# Fitting an antibody Fv to the cysteine loop of an HMA domain

A cysteine sits at the centre of this site, where a loop runs into a helix bearing a histidine and an arginine. The target is an HMA domain-containing protein from Pseudomonadota, and the binder is an antibody Fv. All structures and binding outcomes here come from computation, not measurement.

Target sequence: MQVFNVEGMSCGHCVRAITQAVQAKDPAASVRVDLAAKEVGVESALTPDQVIALISEEGYGVKLA

Starting Fv: VH: QVQLVQSGAEVKKPGASVKVSCKAFGYTFTDHPIHWVRQAPGQGLEWVGWIATDAGNTKYAQKFQGRVTMTRDTSISTAYMELSRLRSDDTAVYYCARNDSEGDSDWMGVWGQGTMVTVSS VL: DIQMTQSPSSVSASVGDRVTIACRASQDVGTYLNWYQQRPGKAPQLLIYAASTLHSGVPSRFSGSGSGTDFTLTINSLQPEDFATYYCQQTNKLPFTFGGGTKLEIK

Computed backbone of the complex, before any changes:
């Protein structure tokens, strides 16, 4: 599982937007969002850079943890 | 005890700008996005946009894109909405509201008292 | 943007009546639909979130139903304090758009 620190992620909608963005590119991906920790965990065939790009395109600040 | 307190009423001429403030009390300001919603006299509610108060990222309704700027100052737990190039149909009460969440659901759980902005020549 | 259409725009009713208010989304919003009550001169207050979940402290005479594109707010046994304007709001996708409102007036 790759873990990312995500800023601006403080809402229920944020969970859905990030999950959907990743799963649109890799439908088999597992996405875990922890709003309190500001973390997203991803198990996917996508690279960390690809995941960063997808989350960034949704409008969030993101870095590999 | 959780409360949002907005700045006072404004009277502006067409073409001017207005900046409304929204000070948060009684909770961790950066844990909750702030929405801005307006209501023209006798009309319904209109979502203007929101700001994630931790990182400052924003989303605006298309109608306001290019004219609205939302900011915040975390050191004083205050959100701001600035609307530029005002016209008479911007006359409205402007509310700030705290985003509350449960699971993947959101609602506006705490509202400010509203700020009347009147645009007239 | 997702458009929210409420009907009727106004309704006249008597204390004790049962009232239904409809809200339609221009595209599927799942159950991500809220209802707010606004009394004259006041900020809106949440009644229902997630289509059917009553907010804490809201009387049980209020209920919400629906999913997808069609939603209903029902008020059973209308009380004098229920005369207000009601708004639906979708929270599926930003921008979180509101319906046009339904004004509930005393008959």
């Amino acid at each position: 599982m790759q873990v990312f620190n995500v800023e601006g992620m403080s809402c229920g909608h944020c969970v859905r937007a990030i999950t959907q963005a990743v799963q649109a590119k890799d439908p088999a991906a597992s996405v875990r969002v922890d709003l309190a920790a500001k973390e997203v965990g991803v198990e996917s065939a996508l690279t960390p850079d690809q995941v960063i790009a997808l989350i960034s395109e949704e409008g969030y600040g993101v870095k590999l943890a | 005890q959780v409360q949002l307190v907005q700045s006072g009423a404004e009277v502006k001429k067409p073409g001017a700008s207005v900046k409304v403030s929204c000070k948060a009390f009684g909770y961790t300001f950066t844990d909750h996005p702030i929405h801005w919603v307006r209501q023209a006299p006798g009309q319904g509610l209109e979502w203007v946009g929101w700001i994630a108060t931790d990182a400052g990222n924003t989303k605006y309704a298309q109608k306001f894109q290019g004219r609205v700027t939302m900011t915040r100052d975390t050191s004083i737990s205050t959100a701001y909405m600035e609307l530029s190039r005002l016209r008479s149909d911007d006359t409205a009460v402007y509310y700030c509201a705290r985003n509350d969440s449960e699971g993947d659901s959101d609602w506006m759980g705490v509202w400010g008292q509203g700020t009347m902005v009147t645009v007239s020549s | 943007d997702i458009q929210m259409t409420q009907s009727p725009s106004s309704v006249s009713a008597s204390v004790g009546d049962r009232v239904t208010i409809a809200c339609r989304a221009s595209q599927d919003v799942g159950t991500y639909l809220n209802w707010y009550q606004q009394r004259p001169g006041k900020a809106p207050q949440l009644l229902i979130y997630a289509a059917s979940t009553l907010h804490s402290g809201v009387p049980s005479r209020f209920s919400g139903s629906g999913s997808g594109t069609d939603f209903t707010l029902t008020i059973n046994s209308l009380q004098p304090e229920d005369f207000a304007t009601y708004y639906c709001q979708q929270t599926n996708k930003l921008p979180f758009t509101f319906g046009g409102g339904t004004k509930l007036e005393i008959k």

Numbering is sequential along each chain and follows no antibody scheme. Each candidate is built on the running best and compared with it.

## CDR-H3 at the start of the helix

With phenylalanine in place of heavy-chain Asp106, predicted binding is greatly reduced. This CDR-H3 aspartate rests against target Cys11 and Gly12 and hydrogen-bonds to the backbone of Gly12 and His13. A carboxylate suits the first turn of a helix, where backbone NH groups lack partners. Phenylalanine is bulkier and cannot accept those bonds, which may be why no reliable binding pose emerges. The starting design remains the running best.

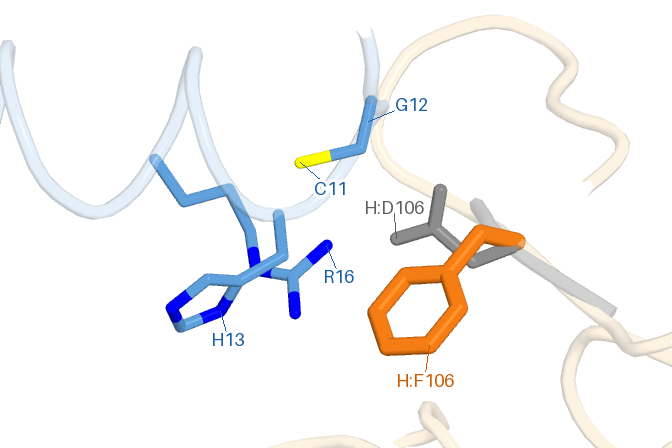
Phenylalanine (orange) in place of heavy-chain Asp106 (gray), overlaid on the earlier pose, with target Cys11, Gly12, His13 and Arg16 in blue. These views use one predicted model apiece and draw its polar contacts as dashes; the text counts only contacts that most of the models share.

Tryptophan in place of heavy-chain Ala55, together with asparagine in place of heavy-chain Asp106, also sharply reduces predicted binding. Ala55, in CDR-H2, lies against target Glu7, where an indole might be crowded, while asparagine keeps the aspartate's shape without its charge. The complex is too uncertain to show new contacts, so either mutation could be responsible. Neither is kept.

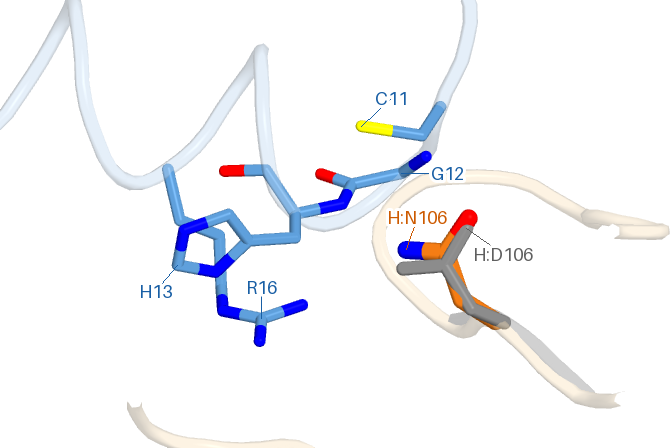
Asparagine in place of heavy-chain Asp106, overlaid on the earlier pose beside target Cys11, Gly12, His13 and Arg16.

## CDR-L3 beside the arginine

Tryptophan in place of light-chain Asn92 leaves predicted binding essentially unchanged. This position hydrogen-bonds to target Arg16 through its own backbone, so the bond survives the swap. The indole also lies against the arginine, but brings no evident benefit, and Asn92 stays.

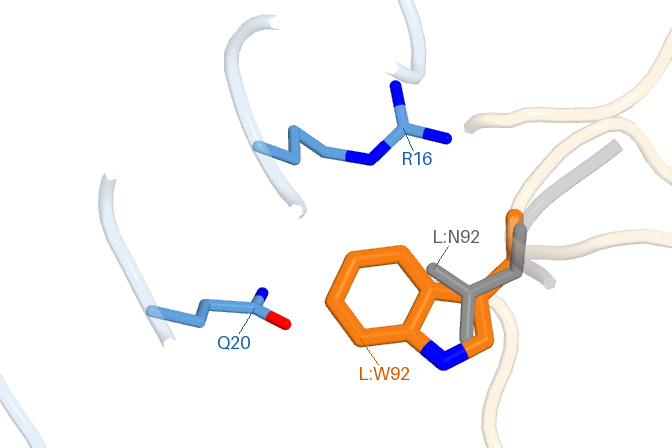
Tryptophan in place of light-chain Asn92, with target Arg16 and Gln20.

## The heavy chain around the cysteine loop

Tyrosine in place of heavy-chain Ser101 improves predicted binding. The serine, in CDR-H3, hydrogen-bonds to the backbone of target Gly12. Tyrosine gives up that bond and spreads across target Ser10, Cys11 and Leu35. Covering this partly nonpolar patch plausibly outweighs the lost bond, and the candidate becomes the running best.

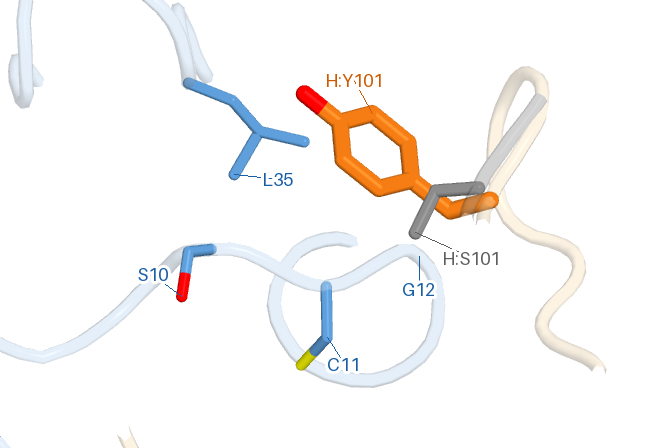
Tyrosine in place of heavy-chain Ser101, with target Ser10, Cys11, Gly12 and Leu35.

The next candidate has histidine in place of heavy-chain Ala52 and serine in place of light-chain Gly30, and predicted binding improves again. Alanine reaches only target Gly8 from CDR-H2. Histidine touches Gly8 and Cys11 and hydrogen-bonds to the Gly8 backbone and to Ser10, as befits a flat, polar ring against an exposed loop. Light-chain position 30 makes no lasting target contact before or after. Histidine is thus the likelier contributor, though the mutations are not tested separately. Both carry forward.

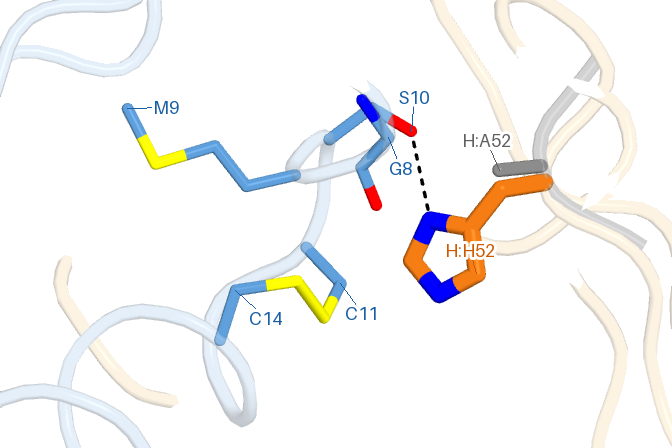
Histidine in place of heavy-chain Ala52, with target Gly8, Met9, Ser10, Cys11 and Cys14.

With asparagine in place of heavy-chain Tyr101, predicted binding holds about level. The amide stays against target Cys11 but loses Ser10 and Leu35. The ring's full footprint therefore seems dispensable in this background, though the running best keeps its tyrosine.

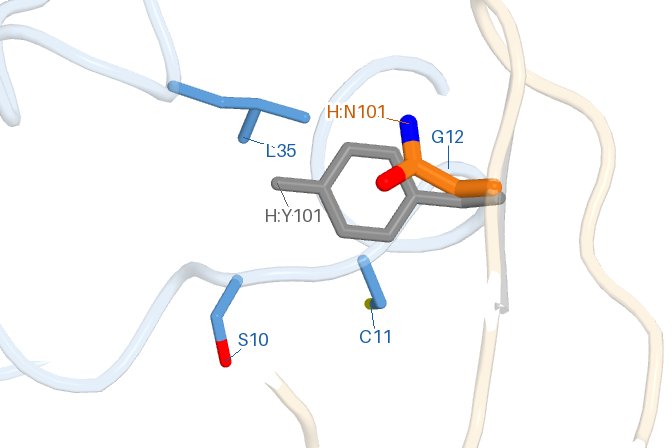
Asparagine in place of heavy-chain Tyr101, near target Ser10, Cys11, Gly12 and Leu35.

Combining histidine in place of heavy-chain Tyr101 with tyrosine in place of light-chain Asn92 makes no clear difference to predicted binding. The smaller ring at 101 retains target Cys11 and Leu35 while losing Ser10. Light-chain Tyr92 preserves the backbone bond to target Arg16. Much of the interface is thus conserved, and neither mutation is adopted.

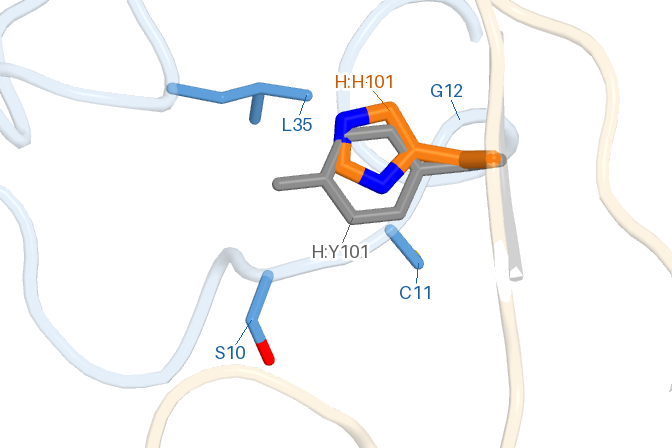
Histidine in place of heavy-chain Tyr101, near target Ser10, Cys11, Gly12 and Leu35.

## CDR-L1 and its neighbours at the arginine

Aspartate in place of light-chain Tyr32, with threonine in place of light-chain Asn92, reduces predicted binding. Tyr32 lies against target Arg16, and aspartate exchanges that packing for a salt bridge. Meanwhile, the backbone bond from position 92 moves from target Arg16 to His13. An exposed salt bridge must compete with water, so it may not repay the lost contacts with the arginine. The two effects cannot be separated, and both mutations are dropped.

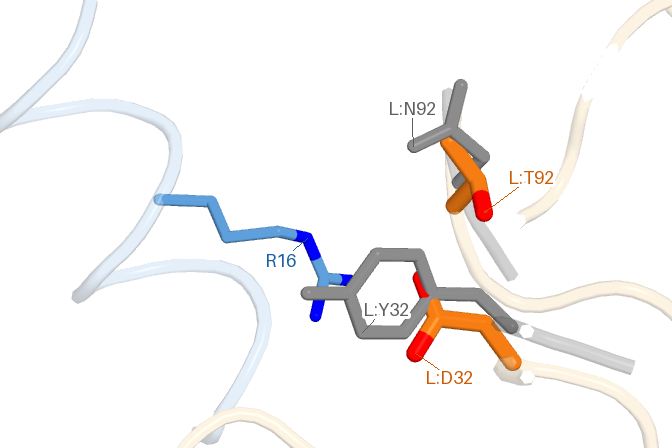
Aspartate in place of light-chain Tyr32 and threonine in place of light-chain Asn92, with target Arg16.

For serine in place of heavy-chain Tyr101 plus tryptophan in place of light-chain Tyr32, predicted binding is reduced. Tryptophan maintains the contact with target Arg16, but serine only grazes target Cys11 and Gly12, and heavy-chain Asp104 now meets Gly12. The earlier gain from tyrosine at 101 makes its reversal the main suspect, without clearing the tryptophan. The running best stands.

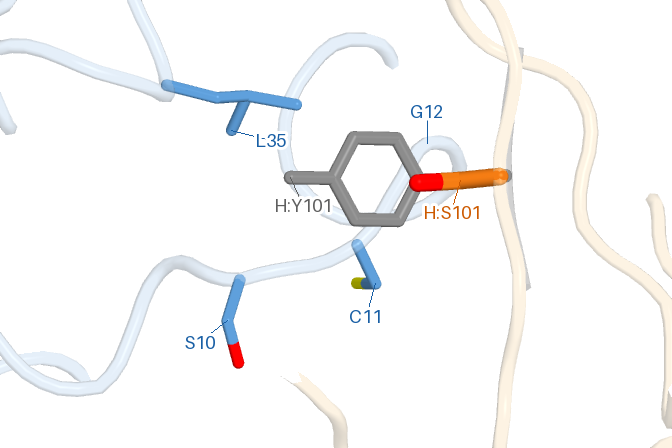
Serine in place of heavy-chain Tyr101, with target Ser10, Cys11, Gly12 and Leu35.

## Heavy-chain loops along target Gly8 to Gly12

Alanine in place of heavy-chain Pro33 gives improved predicted binding. The CDR-H1 proline sits against target Ser10, which alanine merely brushes, so the contacts do not explain the gain. Removing proline's backbone constraint might let the loop settle more comfortably. Ala33 joins the running best.

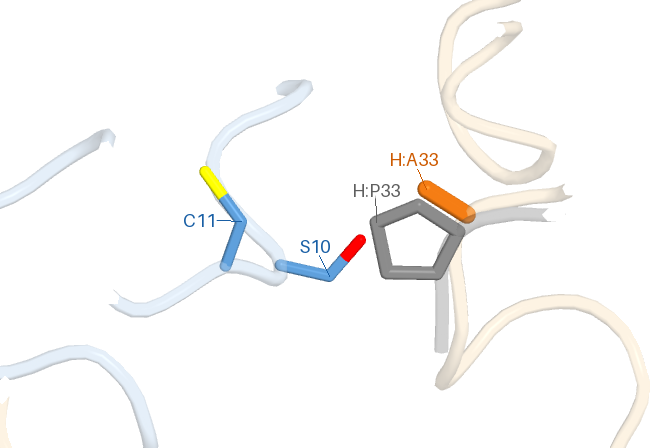
Alanine in place of heavy-chain Pro33, with target Ser10 and Cys11.

Threonine in place of heavy-chain Tyr101 reduces predicted binding. Like the original serine, it hydrogen-bonds to the backbone of target Gly12, and heavy-chain Asp104 also gains contact with that glycine. These apparently do not make up for losing the packing against target Ser10, Cys11 and Leu35. Tyrosine stays.

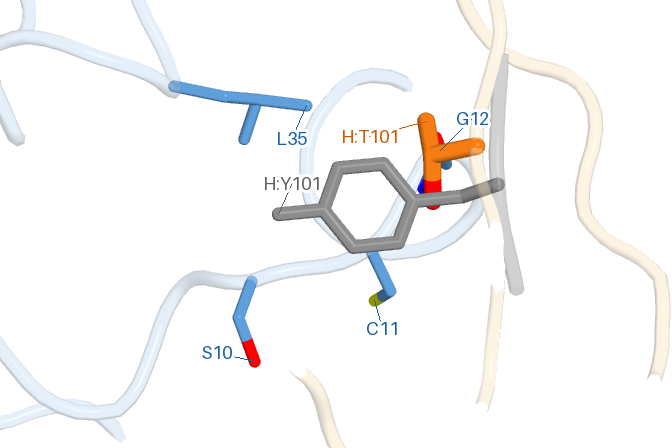
Threonine in place of heavy-chain Tyr101, beside target Ser10, Cys11, Gly12 and Leu35.

With glutamine in place of heavy-chain Tyr101, predicted binding is again reduced. Glutamine keeps only target Cys11, although heavy-chain His52 gains packing against target Ser10 and a bond to its backbone. Asparagine has that same lone contact without a penalty, so lost coverage cannot be the whole explanation. Glutamine's extra flexibility, or the intervening change at heavy-chain position 33, could matter. The mutation is set aside.

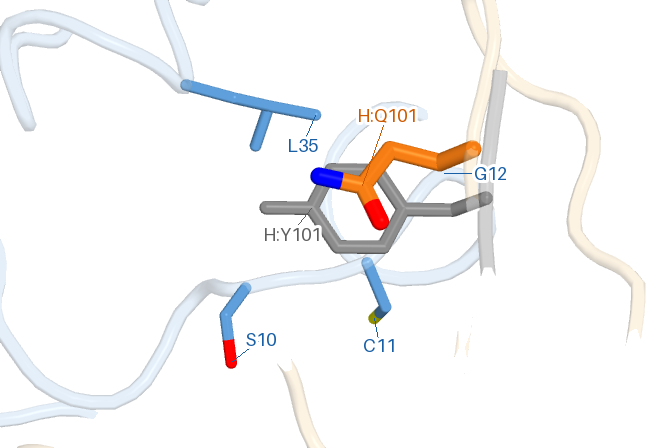
Glutamine in place of heavy-chain Tyr101, beside target Ser10, Cys11, Gly12 and Leu35.

Alanine in place of heavy-chain Thr53 and valine in place of heavy-chain Ser105 together improve predicted binding. Position 53 has no persistent target contact in either form. Ser105 skims target Gly12 and Arg16, and valine skims only Gly12. The clearer change is at heavy-chain His52, which now lies against target Met9 and Ser10 as well, and trades its earlier Ser10 bond for one to that residue's backbone. This suggests an indirect effect on how the loops sit, attributable to neither mutation alone. Both enter the running best.

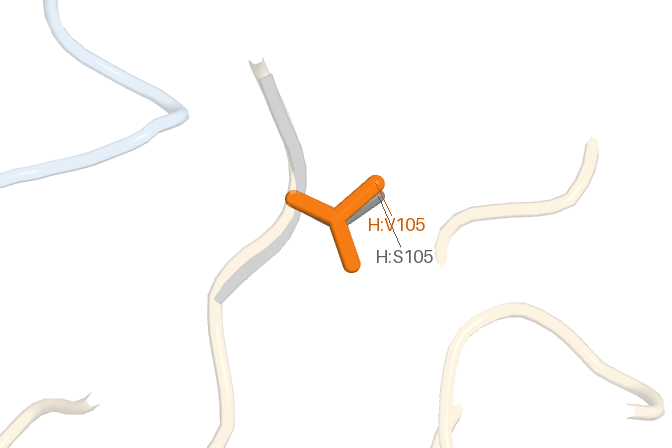
Valine in place of heavy-chain Ser105, with no target residue near enough to be drawn.

Glutamate in place of heavy-chain His52 reduces predicted binding by a wide margin. Histidine covers target Gly8 through Cys11 and bonds to the backbone of Gly8 and Ser10, whereas glutamate touches and hydrogen-bonds to target Tyr60 instead. Its CDR-H2 neighbours change too: Asp54 loses its salt bridge with target Lys38, Ala55 leaves target Glu7, and Asn57 loses its bond to the target Gly8 backbone. New contacts from Asp54 to target Gly8 and from Asn57 to the target Glu58 backbone do not compensate. A carboxylate cannot donate hydrogen bonds or match the ring's surface, which may unsettle the whole loop. His52 is retained.

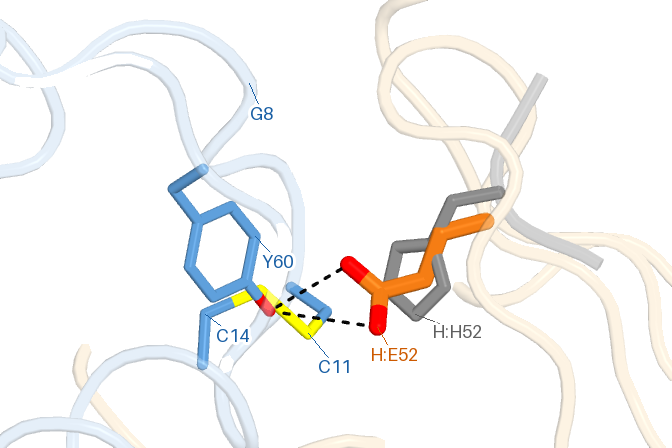
Glutamate in place of heavy-chain His52, with the earlier binder overlaid on the new pose near target Gly8, Cys11, Cys14 and Tyr60.

## CDR-H3 and CDR-L3 across the loop and helix

A candidate with phenylalanine in place of heavy-chain Tyr101 and asparagine in place of heavy-chain Asp106 has greatly reduced predicted binding. No dependable pose shows what becomes of their contacts. Phenylalanine removes the hydroxyl from the ring covering target Ser10, Cys11 and Leu35, and asparagine removes the charge beside target Gly12 and His13. Every candidate lacking Asp106 fares this poorly, which points to the carboxylate, although asparagine is never tested alone. Neither mutation carries forward.

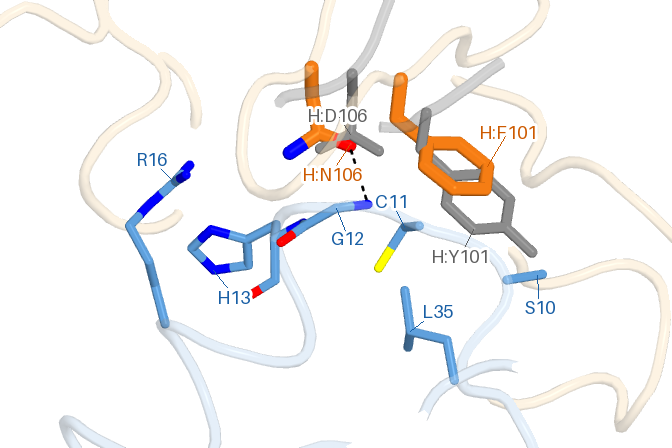
Phenylalanine in place of heavy-chain Tyr101 and asparagine in place of heavy-chain Asp106, overlaid on the earlier pose with target Ser10 through His13, Arg16 and Leu35.

Phenylalanine in place of heavy-chain Asn99, paired with arginine in place of light-chain Asn92, leaves predicted binding much reduced. Asn99 hydrogen-bonds to the backbone of target Ser10. Phenylalanine instead rests on target Cys11, and heavy-chain Trp50 loses its contact there. Light-chain Arg92 keeps the backbone bond to target Arg16 but loses the side-chain bond that Asn92 makes in the running best, and it brings like charges near each other. Heavy-chain Asp106 gains contact with target His13 and a salt bridge with Arg16, evidently too little to compensate. Either mutation could contribute, and both are discarded.

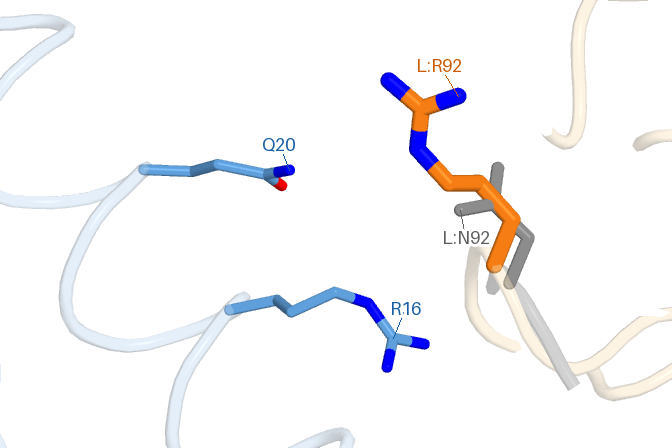
Arginine in place of light-chain Asn92, with target Arg16 and Gln20.

## The whole interface

The best design overall carries heavy-chain Ala33, His52, Ala53, Tyr101 and Val105, plus light-chain Ser30. Its predicted binding is greatly improved over the start, and its interface is modelled with confidence.

Final Fv: VH: QVQLVQSGAEVKKPGASVKVSCKAFGYTFTDHAIHWVRQAPGQGLEWVGWIHADAGNTKYAQKFQGRVTMTRDTSISTAYMELSRLRSDDTAVYYCARNDYEGDVDWMGVWGQGTMVTVSS VL: DIQMTQSPSSVSASVGDRVTIACRASQDVSTYLNWYQQRPGKAPQLLIYAASTLHSGVPSRFSGSGSGTDFTLTINSLQPEDFATYYCQQTNKLPFTFGGGTKLEIK

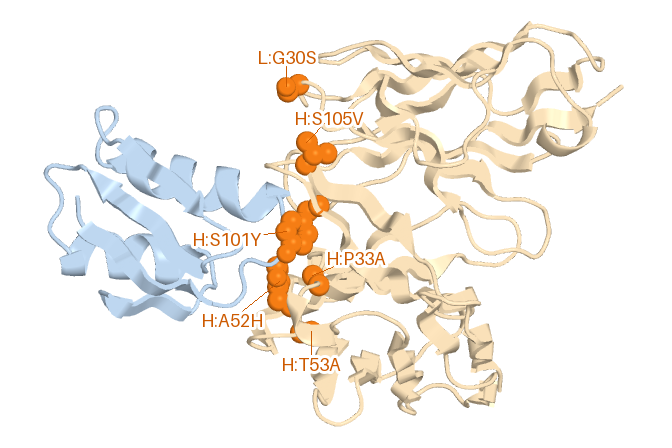
The final complex, with the target in pale blue, the binder in pale orange and the side chains that differ from the start as orange spheres.

The predictions favor a binder that satisfies the exposed backbone around target Cys11. That means a carboxylate at heavy-chain 106 for the start of the helix, histidine at heavy-chain 52 along the loop, and probably a small amide at heavy-chain 99. Heavy-chain Trp50 and Tyr101 cover the cysteine. Asparagine, and apparently histidine, can stand in at 101, while serine, threonine and glutamine do less well. Alanine is preferred to proline at heavy-chain 33.

At the edges, the favored design pairs heavy-chain Asp54 with target Lys38 and sets light-chain Leu94 and Phe96 against target His13. It surrounds target Arg16 with heavy-chain Asp104, the ring of light-chain Tyr32 and the backbone of light-chain 91 and 92, where an aromatic side chain at 92 adds no clear benefit.

The predictions argue most strongly against replacing heavy-chain Asp106 or putting glutamate at heavy-chain 52. On the weaker evidence of paired mutations, they also discourage a bulky ring at heavy-chain 99, a positive charge at light-chain 92, and trading the ring at light-chain 32 for a salt bridge.